# Sequence edits in a 76-residue minibinder against a bacterial PIN-family toxin component

The target was a putative toxin-antitoxin system toxin component of the PIN family, from Bacteria.

Target sequence: MSDSKRFVIDSNLLISRLLLPDSASARAVRCALACGTLLFSKESLTELGQVLQRPKFDRYLTLPERRHFLLLLHRIGQEVVITRRVQACRDPKDDMILEVALNGQAHAIITGDKDLLVLHPYLGVPILTAAQFLETYGSDAAL

Starting binder sequence: QRRFANYPPDVLEILLINAIVEFFSLFDDGPDPAERRRAARRIARKLTKEELREYAEFFAELVRRFRALREPRRRQ

Folding the sequences together gives this model.
Amino acid sequence: MSDSKRFVIDSNLLISRLLLPDSASARAVRCALACGTLLFSKESLTELGQVLQRPKFDRYLTLPERRHFLLLLHRIGQEVVITRRVQACRDPKDDMILEVALNGQAHAIITGDKDLLVLHPYLGVPILTAAQFLETYGSDAAL
Amino acid sequence: QRRFANYPPDVLEILLINAIVEFFSLFDDGPDPAERRRAARRIARKLTKEELREYAEFFAELVRRFRALREPRRRQ
Repeated sequence: MSDSKRFVIDSNLLISRLLLPDSASARAVRCALACGTLLFSKESLTELGQVLQRPKFDRYLTLPERRHFLLLLHRIGQEVVITRRVQACRDPKDDMILEVALNGQAHAIITGDKDLLVLHPYLGVPILTAAQFLETYGSDAAL
Repeated sequence: QRRFANYPPDVLEILLINAIVEFFSLFDDGPDPAERRRAARRIARKLTKEELREYAEFFAELVRRFRALREPRRRQ
């Protein structure tokens, strides 16, 4: 059995905070890539693409570059087929994140969204902030 | 375009890994440079030979652009 970990990262944390100065979020994403695989569904990839098209990214990335970045994330990640649905969040888009984690047997969900964080742990899946994730998986985590 | 067209795949992989590490360094000054390189290596290993050149160029340009955007406006 593979020792590789499986993570779901909130689209806003993955995209908007990774591409802007925010060292905790960037460290968390890099750490997740160093020790595991990002999980996506077709639906969560679509939402990721929508986040990337927001005008606040115009000064950082051209539209072709944003598409190219999305394709890279899909290439390096693992697509999860959603067969089990949930209705746990006020925003149905947040249910999508939970569904990827459950159907993909994620080791953790990484998010800054308080509506998700209050559900921790969700059906056995930890829901962590970037800082909490780094405490567990970062290079300076206590043994 | 084809800035790296003459390089063999093993050199392109190294160039890509270095470009990704440099990109990560723009957003993180943490103490573990080996973690950055591990993440970059895992990314590079999932790409085809044709993709190595494309993404080496992609990350090199992103590094250049993000450095320019992080500099304060030239002193007036």

All structures, contacts and changes in binding described here were computed by a model; none was measured in an experiment.

## 1. F24W and F27Y

The first trial made two edits in helix 1 of the binder, F24W and F27Y. Together they were expected to raise affinity for the target. Binder F24 had rested against target R30 and L33; W24 kept both and also reached target L18. Binder F27 had touched target L18 and L19, whereas Y27 met target P21 instead. Elsewhere, binder E35 lost its salt bridge with target R30, and binder F66 lost its contact with target L19. The larger aromatic surface of tryptophan may have helped, but the two edits were not separated. Both were carried forward.

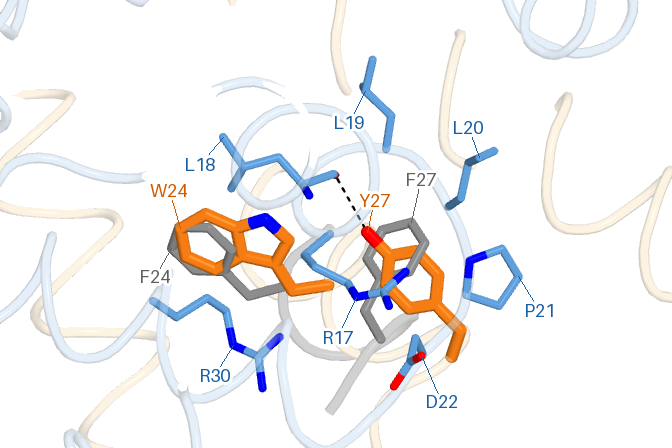
F24W and F27Y in the binder, with the old side chains in gray, the new ones in orange and target residues including L18, L19, P21 and R30 in blue. The close-ups each come from a single predicted structure, whose polar contacts are dashed; the discussion ignores those that don't recur across predictions.

## 2. R73E

Where R73E was made, near the end of binder helix 3, this binder's affinity was predicted to be preserved, at about the level of the running best. Neither the arginine nor the glutamate held a steady contact with the target. Reversing a charge probably mattered little here because the side chain had no settled partner. The running best stayed as it was, with R73.

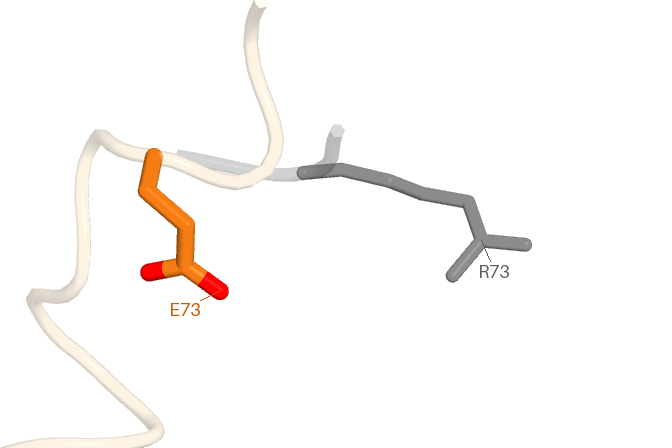
R73E in the binder, with the old binder laid onto the new pose and no target residue close enough to be drawn.

## 3. E35L

It seemed that E35L, when placed in helix 2 of the running best, was favorable to binding, by the model's prediction. Binder E35 had formed a salt bridge with target R27 and touched target C31. L35 gave up that charge pairing, kept C31 and added contact with target R30, while binder D32 gained contact with R27. As this was a single edit, the predicted gain belongs to it. A likely reason is that a greasy side chain suits the surface around C31 better than a charged one, even at the cost of a salt bridge. L35 joined the running best.

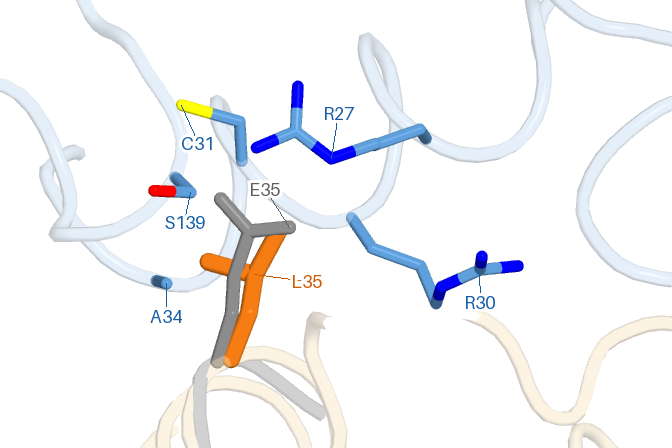
E35L in the binder, with target residues R27, R30, C31, A34 and S139.

## 4. W24Y and E54P

The next trial paired W24Y in binder helix 1 with E54P in binder helix 3. Together they were expected to lower affinity for the target by a large margin. W24 had covered target L18, R30 and L33, while E54 had made only slight contact with target H68. The model did not settle on a reliable placement for the variant, so its new contacts cannot be read. Proline inside a helix usually disturbs the helix's own hydrogen bonding, which may have contributed, but this trial could not divide the loss between the edits. W24 and E54 were retained.

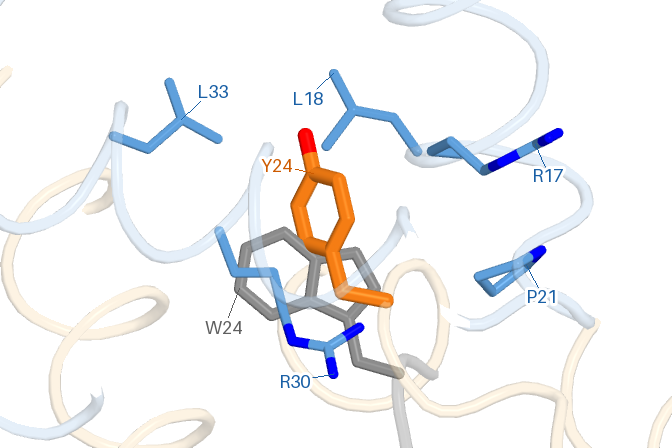
W24Y in the binder, with the variant laid onto the earlier design's pose beside target residues L18, P21, R30 and L33.

## 5. L35Y and F66M

Where L35Y in helix 2 and F66M in helix 3 were made together, this binder's affinity was predicted to slip. Y35 still met target R30 and C31 and added A141, near the target's C-terminal end. M66 kept target Y60 but lost the contact with target L19 that F66 had made. The binder's D32 also lost its contact and salt bridge with target R27, and binder R42 lost a salt bridge with target D3. The extra contact from tyrosine evidently did not offset the combined changes, though which edit did more harm is unknown. The running best kept L35 and F66.

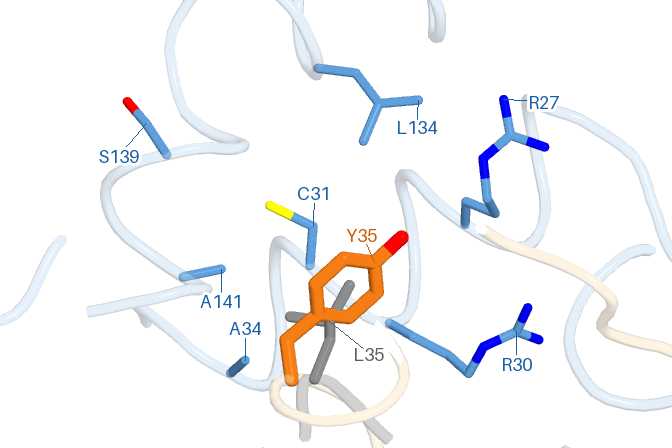
L35Y in the binder, with target residues including R27, R30, C31 and A141.

## 6. N6G

It seemed that N6G, when placed in the running best, was inconsequential for binding, with predicted affinity about the same. Position 6 lies in the loop before binder helix 1, and neither asparagine nor glycine held a steady contact with the target. Contact between binder D32 and target R27 disappeared without a visible effect on the prediction. Losing a side chain that had no partner probably cost little. N6 remained in the running best.

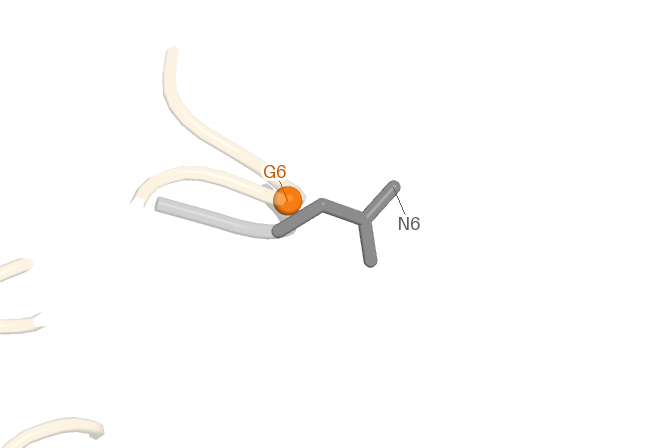
N6G in the binder, with no target residue close enough to be drawn.

## 7. P9I, Y27L and P72A

This trial combined P9I and Y27L in binder helix 1 with P72A in binder helix 3. The set was expected to raise affinity for the target. Positions 9 and 72 had no steady target contact before or after. At position 27, the tyrosine had met only target P21; L27 touched target L19, L20 and P21, and its backbone hydrogen-bonded with the backbone of target D22. Binder R42 also gained contact with target G36. A compact, greasy leucine plausibly suits this hydrophobic patch better than tyrosine with its polar hydroxyl, but the edits were not tested apart. All three were carried forward.

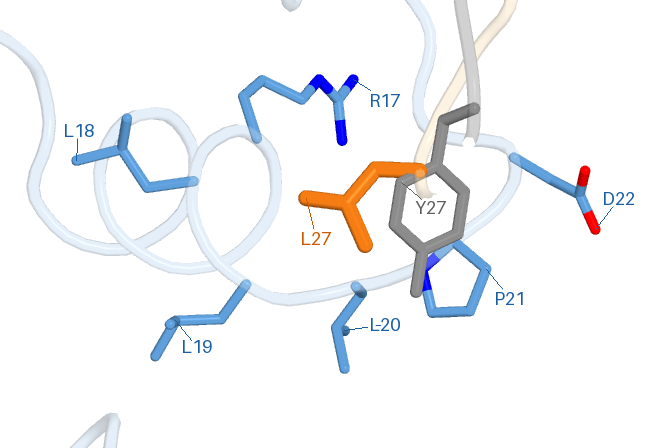
Y27L in the binder, with target residues including L18, L19, L20, P21 and D22.

## 8. R42L, K46R and E51I

Where R42L and K46R in helix 2 and E51I in helix 3 were made together, this binder's affinity was predicted to fall steeply. The side chain of R42 had hydrogen-bonded to the backbone of target L33, A34 and G36. K46 had used its backbone to hydrogen-bond with target R75 and its side chain to reach the backbone of target I76. E51 had formed a salt bridge with R75. No dependable arrangement was predicted for the variant. Leucine and isoleucine cannot replace the polar bonds of R42 and E51, a probable source of the loss, although the share of each edit is unknown. The running best kept R42, K46 and E51.

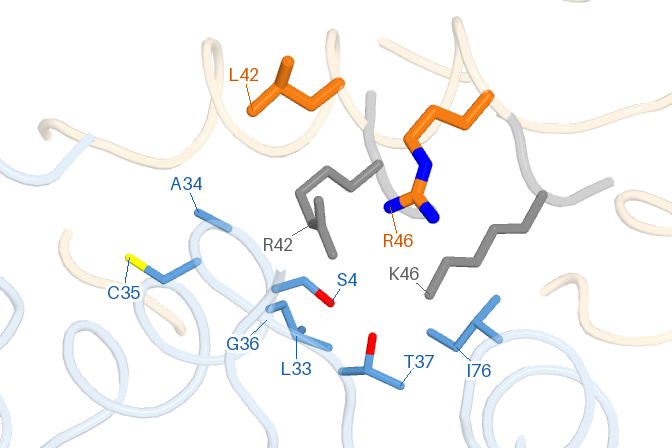
R42L and K46R in the binder, with the variant laid onto the earlier design's pose beside target residues including L33, A34, G36 and I76.

## 9. N18E, E61R and R64V

It seemed that N18E, E61R and R64V, when placed together in the running best, were inconsequential for binding, as far as the model could predict. Binder positions 18, in helix 1, and 64, in helix 3, had no steady target contact with either residue. At position 61 in helix 3, glutamate had only grazed target E65, while R61 formed a salt bridge with it. Opposite charges explain the new pairing, yet it brought no clear predicted gain. The running best was unchanged.

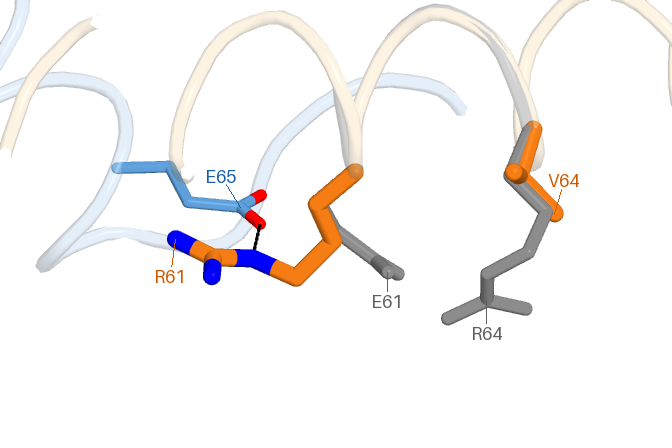
E61R and R64V in the binder, with target residue E65.

## 10. N6G and R73E

N6G, in the loop before binder helix 1, and R73E, near the end of helix 3, were tried together. The pair was expected to leave affinity for the target roughly intact. G6 touched nothing on the target, as N6 had not. R73 had lightly brushed target Y60, while E73 formed a salt bridge with target R59. Binder R38 also gained contact with target A141 and a side-chain hydrogen bond to its backbone. These additions did not translate into a predicted improvement, perhaps because charge pairs at an exposed edge often add little. Neither edit was kept.

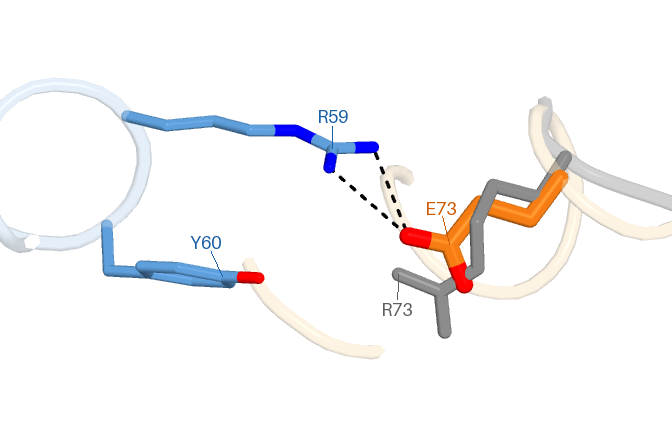
R73E in the binder, with target residues R59 and Y60.

## 11. D28R and L62K

Where D28R, in the loop after binder helix 1, and L62K, in helix 3, were made together, this binder's affinity was predicted to drop sharply. D28 had formed a salt bridge with target R30, and L62 had lightly touched target Y60, L61 and E65. The variant's contacts could not be read, for want of a trustworthy predicted pose. Arginine at position 28 would set a positive charge near the positive R30, a plausible source of repulsion, but L62K may also have contributed. D28 and L62 stayed in the running best.

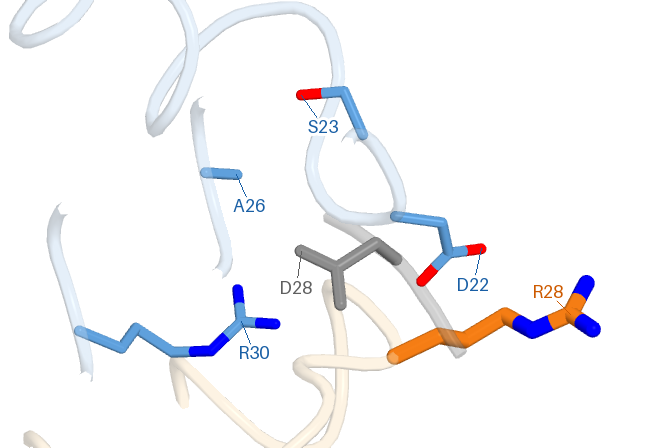
D28R in the binder, with target residues D22, S23, A26 and R30.

## 12. D29P, R45G and E61R

It seemed that D29P, R45G and E61R, when placed together in the running best, were inconsequential for binding, with predicted affinity about level. Binder positions 29, in a loop, and 45, in helix 2, had no steady target contact before or after. R61 again paired with target E65, which E61 had only grazed. Binder I43 gained contact with target L72, and binder L62 with target L61. The contacts do not explain why these additions brought no predicted gain. The running best kept its original residues at all three positions.

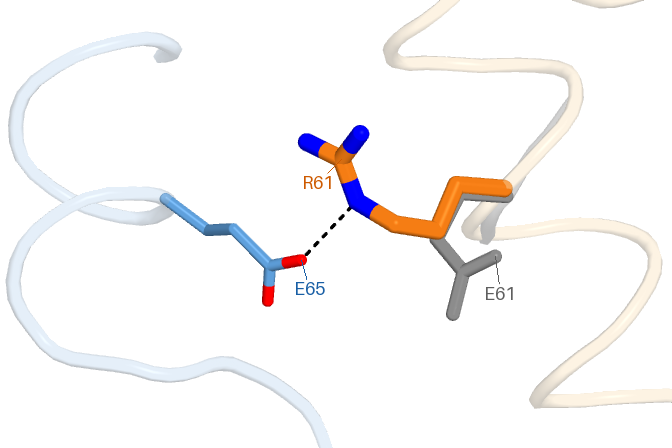
E61R in the binder, with target residue E65.

## 13. P33R

P33R, at the start of binder helix 2, was expected to leave affinity for the target about intact. Neither P33 nor R33 made a steady contact with the target, and no other contact change stood out. A new positive charge probably had little influence without a nearby partner. P33 was retained.

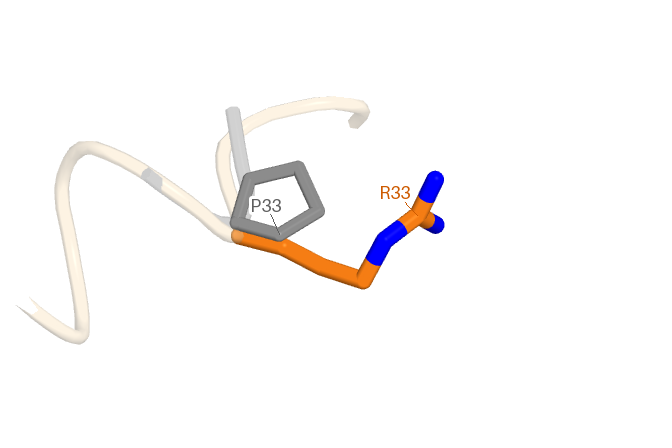
P33R in the binder, with no target residue close enough to be drawn.

## 14. R73E

Where R73E was made alone in the running best, this binder's affinity was predicted to be preserved. R73 had only brushed target Y60, and E73 found no steady partner; the salt bridge with R59 seen alongside N6G did not appear. Binder R42 lost its contact with target G36, with no clear predicted penalty. The side chain at position 73 probably lies too far out to matter much. The running best kept R73.

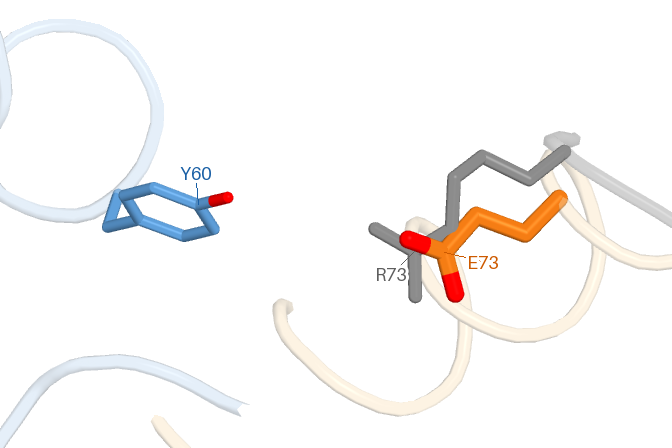
R73E in the binder, with target residue Y60.

## 15. F58K, E61Q and L62M

It seemed that F58K, E61Q and L62M, when placed together in binder helix 3, were strongly unfavorable to binding, by prediction. F58 had covered target E65, H68 and F69; K58 kept only H68. Q61 had no steady contact, while M62 met target L61 and E65. Binder D28, L35 and I43 gained contacts with target R30, A141 and L72 respectively. Against that, binder F23 lost target L19, and L27 lost L20 and P21. Replacing an aromatic ring with a charged chain beside F69 was a likely contributor, though the edits were not isolated. None was kept.

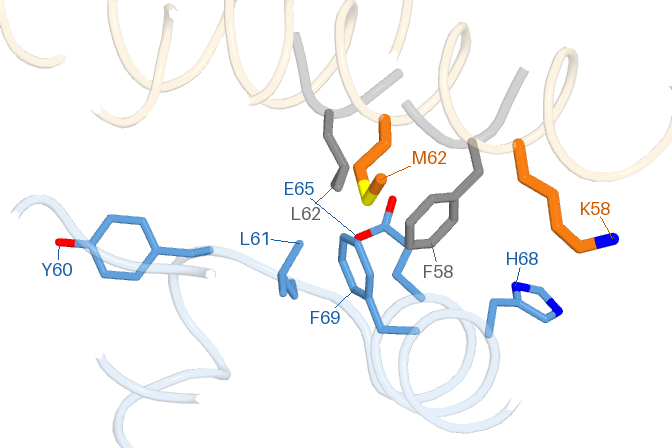
F58K and L62M in the binder, with target residues Y60, L61, E65, H68 and F69.

## 16. E61F and R65Y

E61F and R65Y, both in binder helix 3, were expected together to lower affinity for the target greatly. E61 had barely met target E65. R65 had formed a salt bridge with E65, and its side chain had hydrogen-bonded to the backbone of target Y60. The model reached no firm placement for the variant. Tyrosine carries no positive charge with which to replace the salt bridge, a probable part of the loss, but the effect of E61F was not separated. E61 and R65 remained.

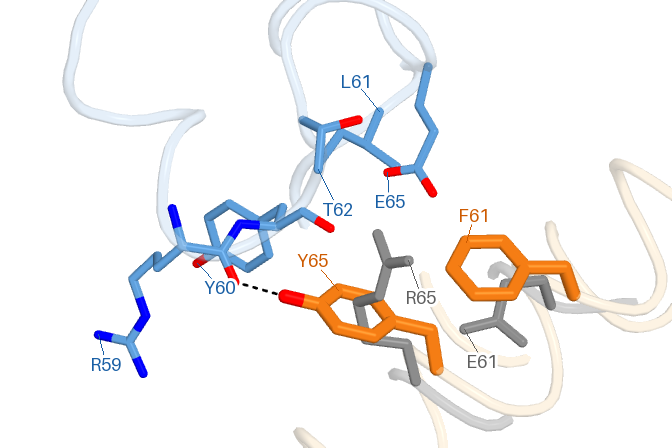
E61F and R65Y in the binder, with target residues R59, Y60, L61, T62 and E65.

## 17. F23G, A39S and R65K

Where F23G in helix 1, A39S in helix 2 and R65K in helix 3 were made together, this binder's affinity was predicted to tumble. F23 had touched target L19, A39 had lain against target L33 and A34, and R65 had bonded to target Y60 and E65. The variant had no clear predicted pose. Glycine removes the whole aromatic side chain of F23, which may have hurt most, but the trial cannot show that. The running best kept F23, A39 and R65.

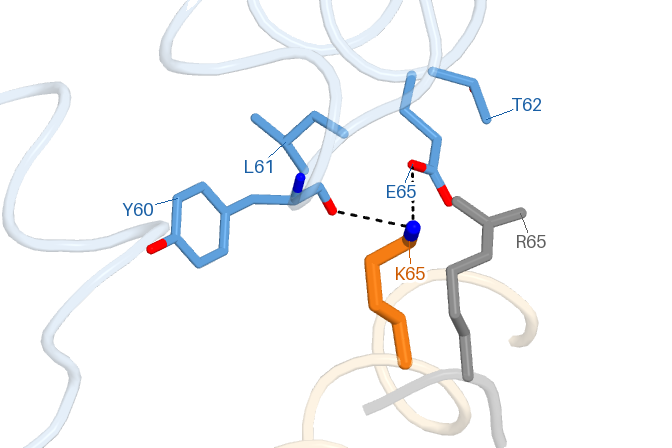
R65K in the binder, with target residues Y60, L61, T62 and E65.

## 18. L27M, K46F and F58Y

It seemed that L27M in helix 1, K46F in helix 2 and F58Y in helix 3, when placed together in the running best, were highly unfavorable to binding, again by prediction. L27 had covered target L19, L20 and P21; K46 had bonded to target R75 and I76; F58 had covered target E65, H68 and F69. The variant's predicted pose was too uncertain to interpret. Phenylalanine lacks the polar end that let K46 reach the I76 backbone, a possible contributor, though the three effects remain entangled. L27, K46 and F58 were retained.

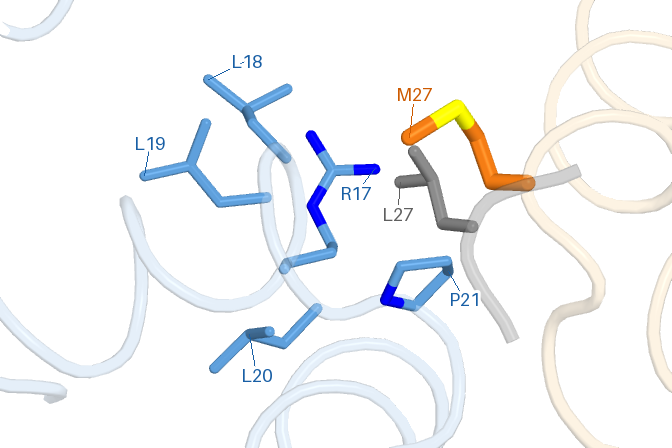
L27M in the binder, with target residues R17, L18, L19, L20 and P21.

## 19. W24Y

W24Y, made alone in binder helix 1, was expected to lower affinity for the target. W24 had covered target L18, R30 and L33, whereas Y24 held only R30. Binder L62 gained contact with target L61, but this did not make up the difference. The smaller aromatic ring probably covers less of the greasy surface. W24 stayed in the running best.

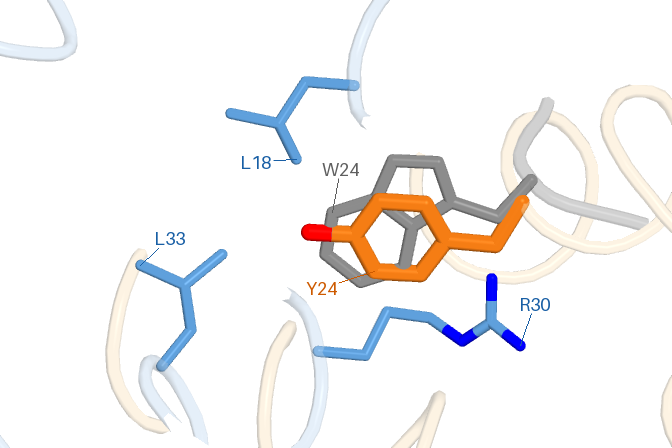
W24Y in the binder, with target residues L18, R30 and L33.

## Final design

The overall best was the design reached in trial 7, carrying P9I, F24W, F27L, E35L and P72A relative to the start. Its affinity was predicted to be far better than that of the starting design.

Final binder sequence: QRRFANYPIDVLEILLINAIVEFWSLLDDGPDPALRRRAARRIARKLTKEELREYAEFFAELVRRFRALREARRRQ

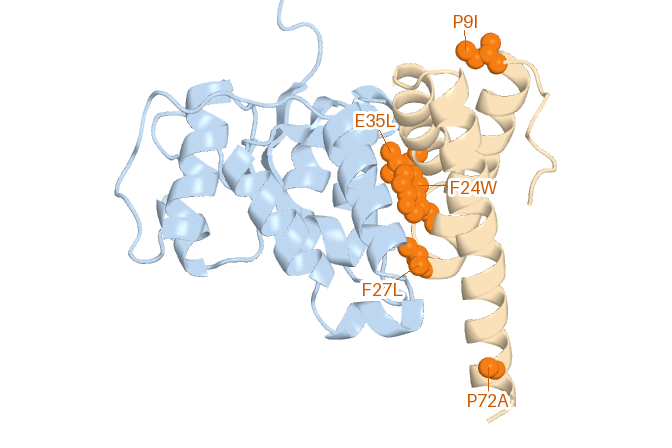
The whole final complex, with the target in pale blue, the binder in pale orange and the side chains that differ from the start as orange spheres.

## What this target wants from a binder

The predictions favor a greasy face on binder helices 1 and 2. At position 24, tryptophan spanning target L18, R30 and L33 is the best supported choice, since changing it to tyrosine alone was predicted to weaken binding. At position 35, leucine beside R30 and C31 was predicted to beat glutamate in a single edit; tyrosine fared worse, but only alongside F66M. Leucine at position 27 suits the patch formed by L19, L20 and P21, though its gain came with two other edits.

Around this face, the predictions favor keeping polar side chains that have defined partners: R42 at the backbone of L33, A34 and G36, K46 at I76, E51 at R75, R65 at Y60 and E65, and D28 at R30. Aromatic F58 beside H68 and F69 also appears worth keeping. Edits at these positions accompanied large predicted losses, but always in combination, so their individual weight remains uncertain.

Binder positions 6, 33 and 73 tolerated the single edits tried, and 18, 29, 45 and 64 tolerated theirs in groups. Arginine at 61 gained a salt bridge with E65 twice without a predicted benefit, so a new contact at the rim is no guarantee of stronger binding. What to avoid, on these predictions, is shrinking the aromatic at 24 or burying an unneeded charge at 35. Replacing several partnered residues at once, placing a positive charge near R30, or putting proline within helix 3 also looks risky, though none of those risks was isolated.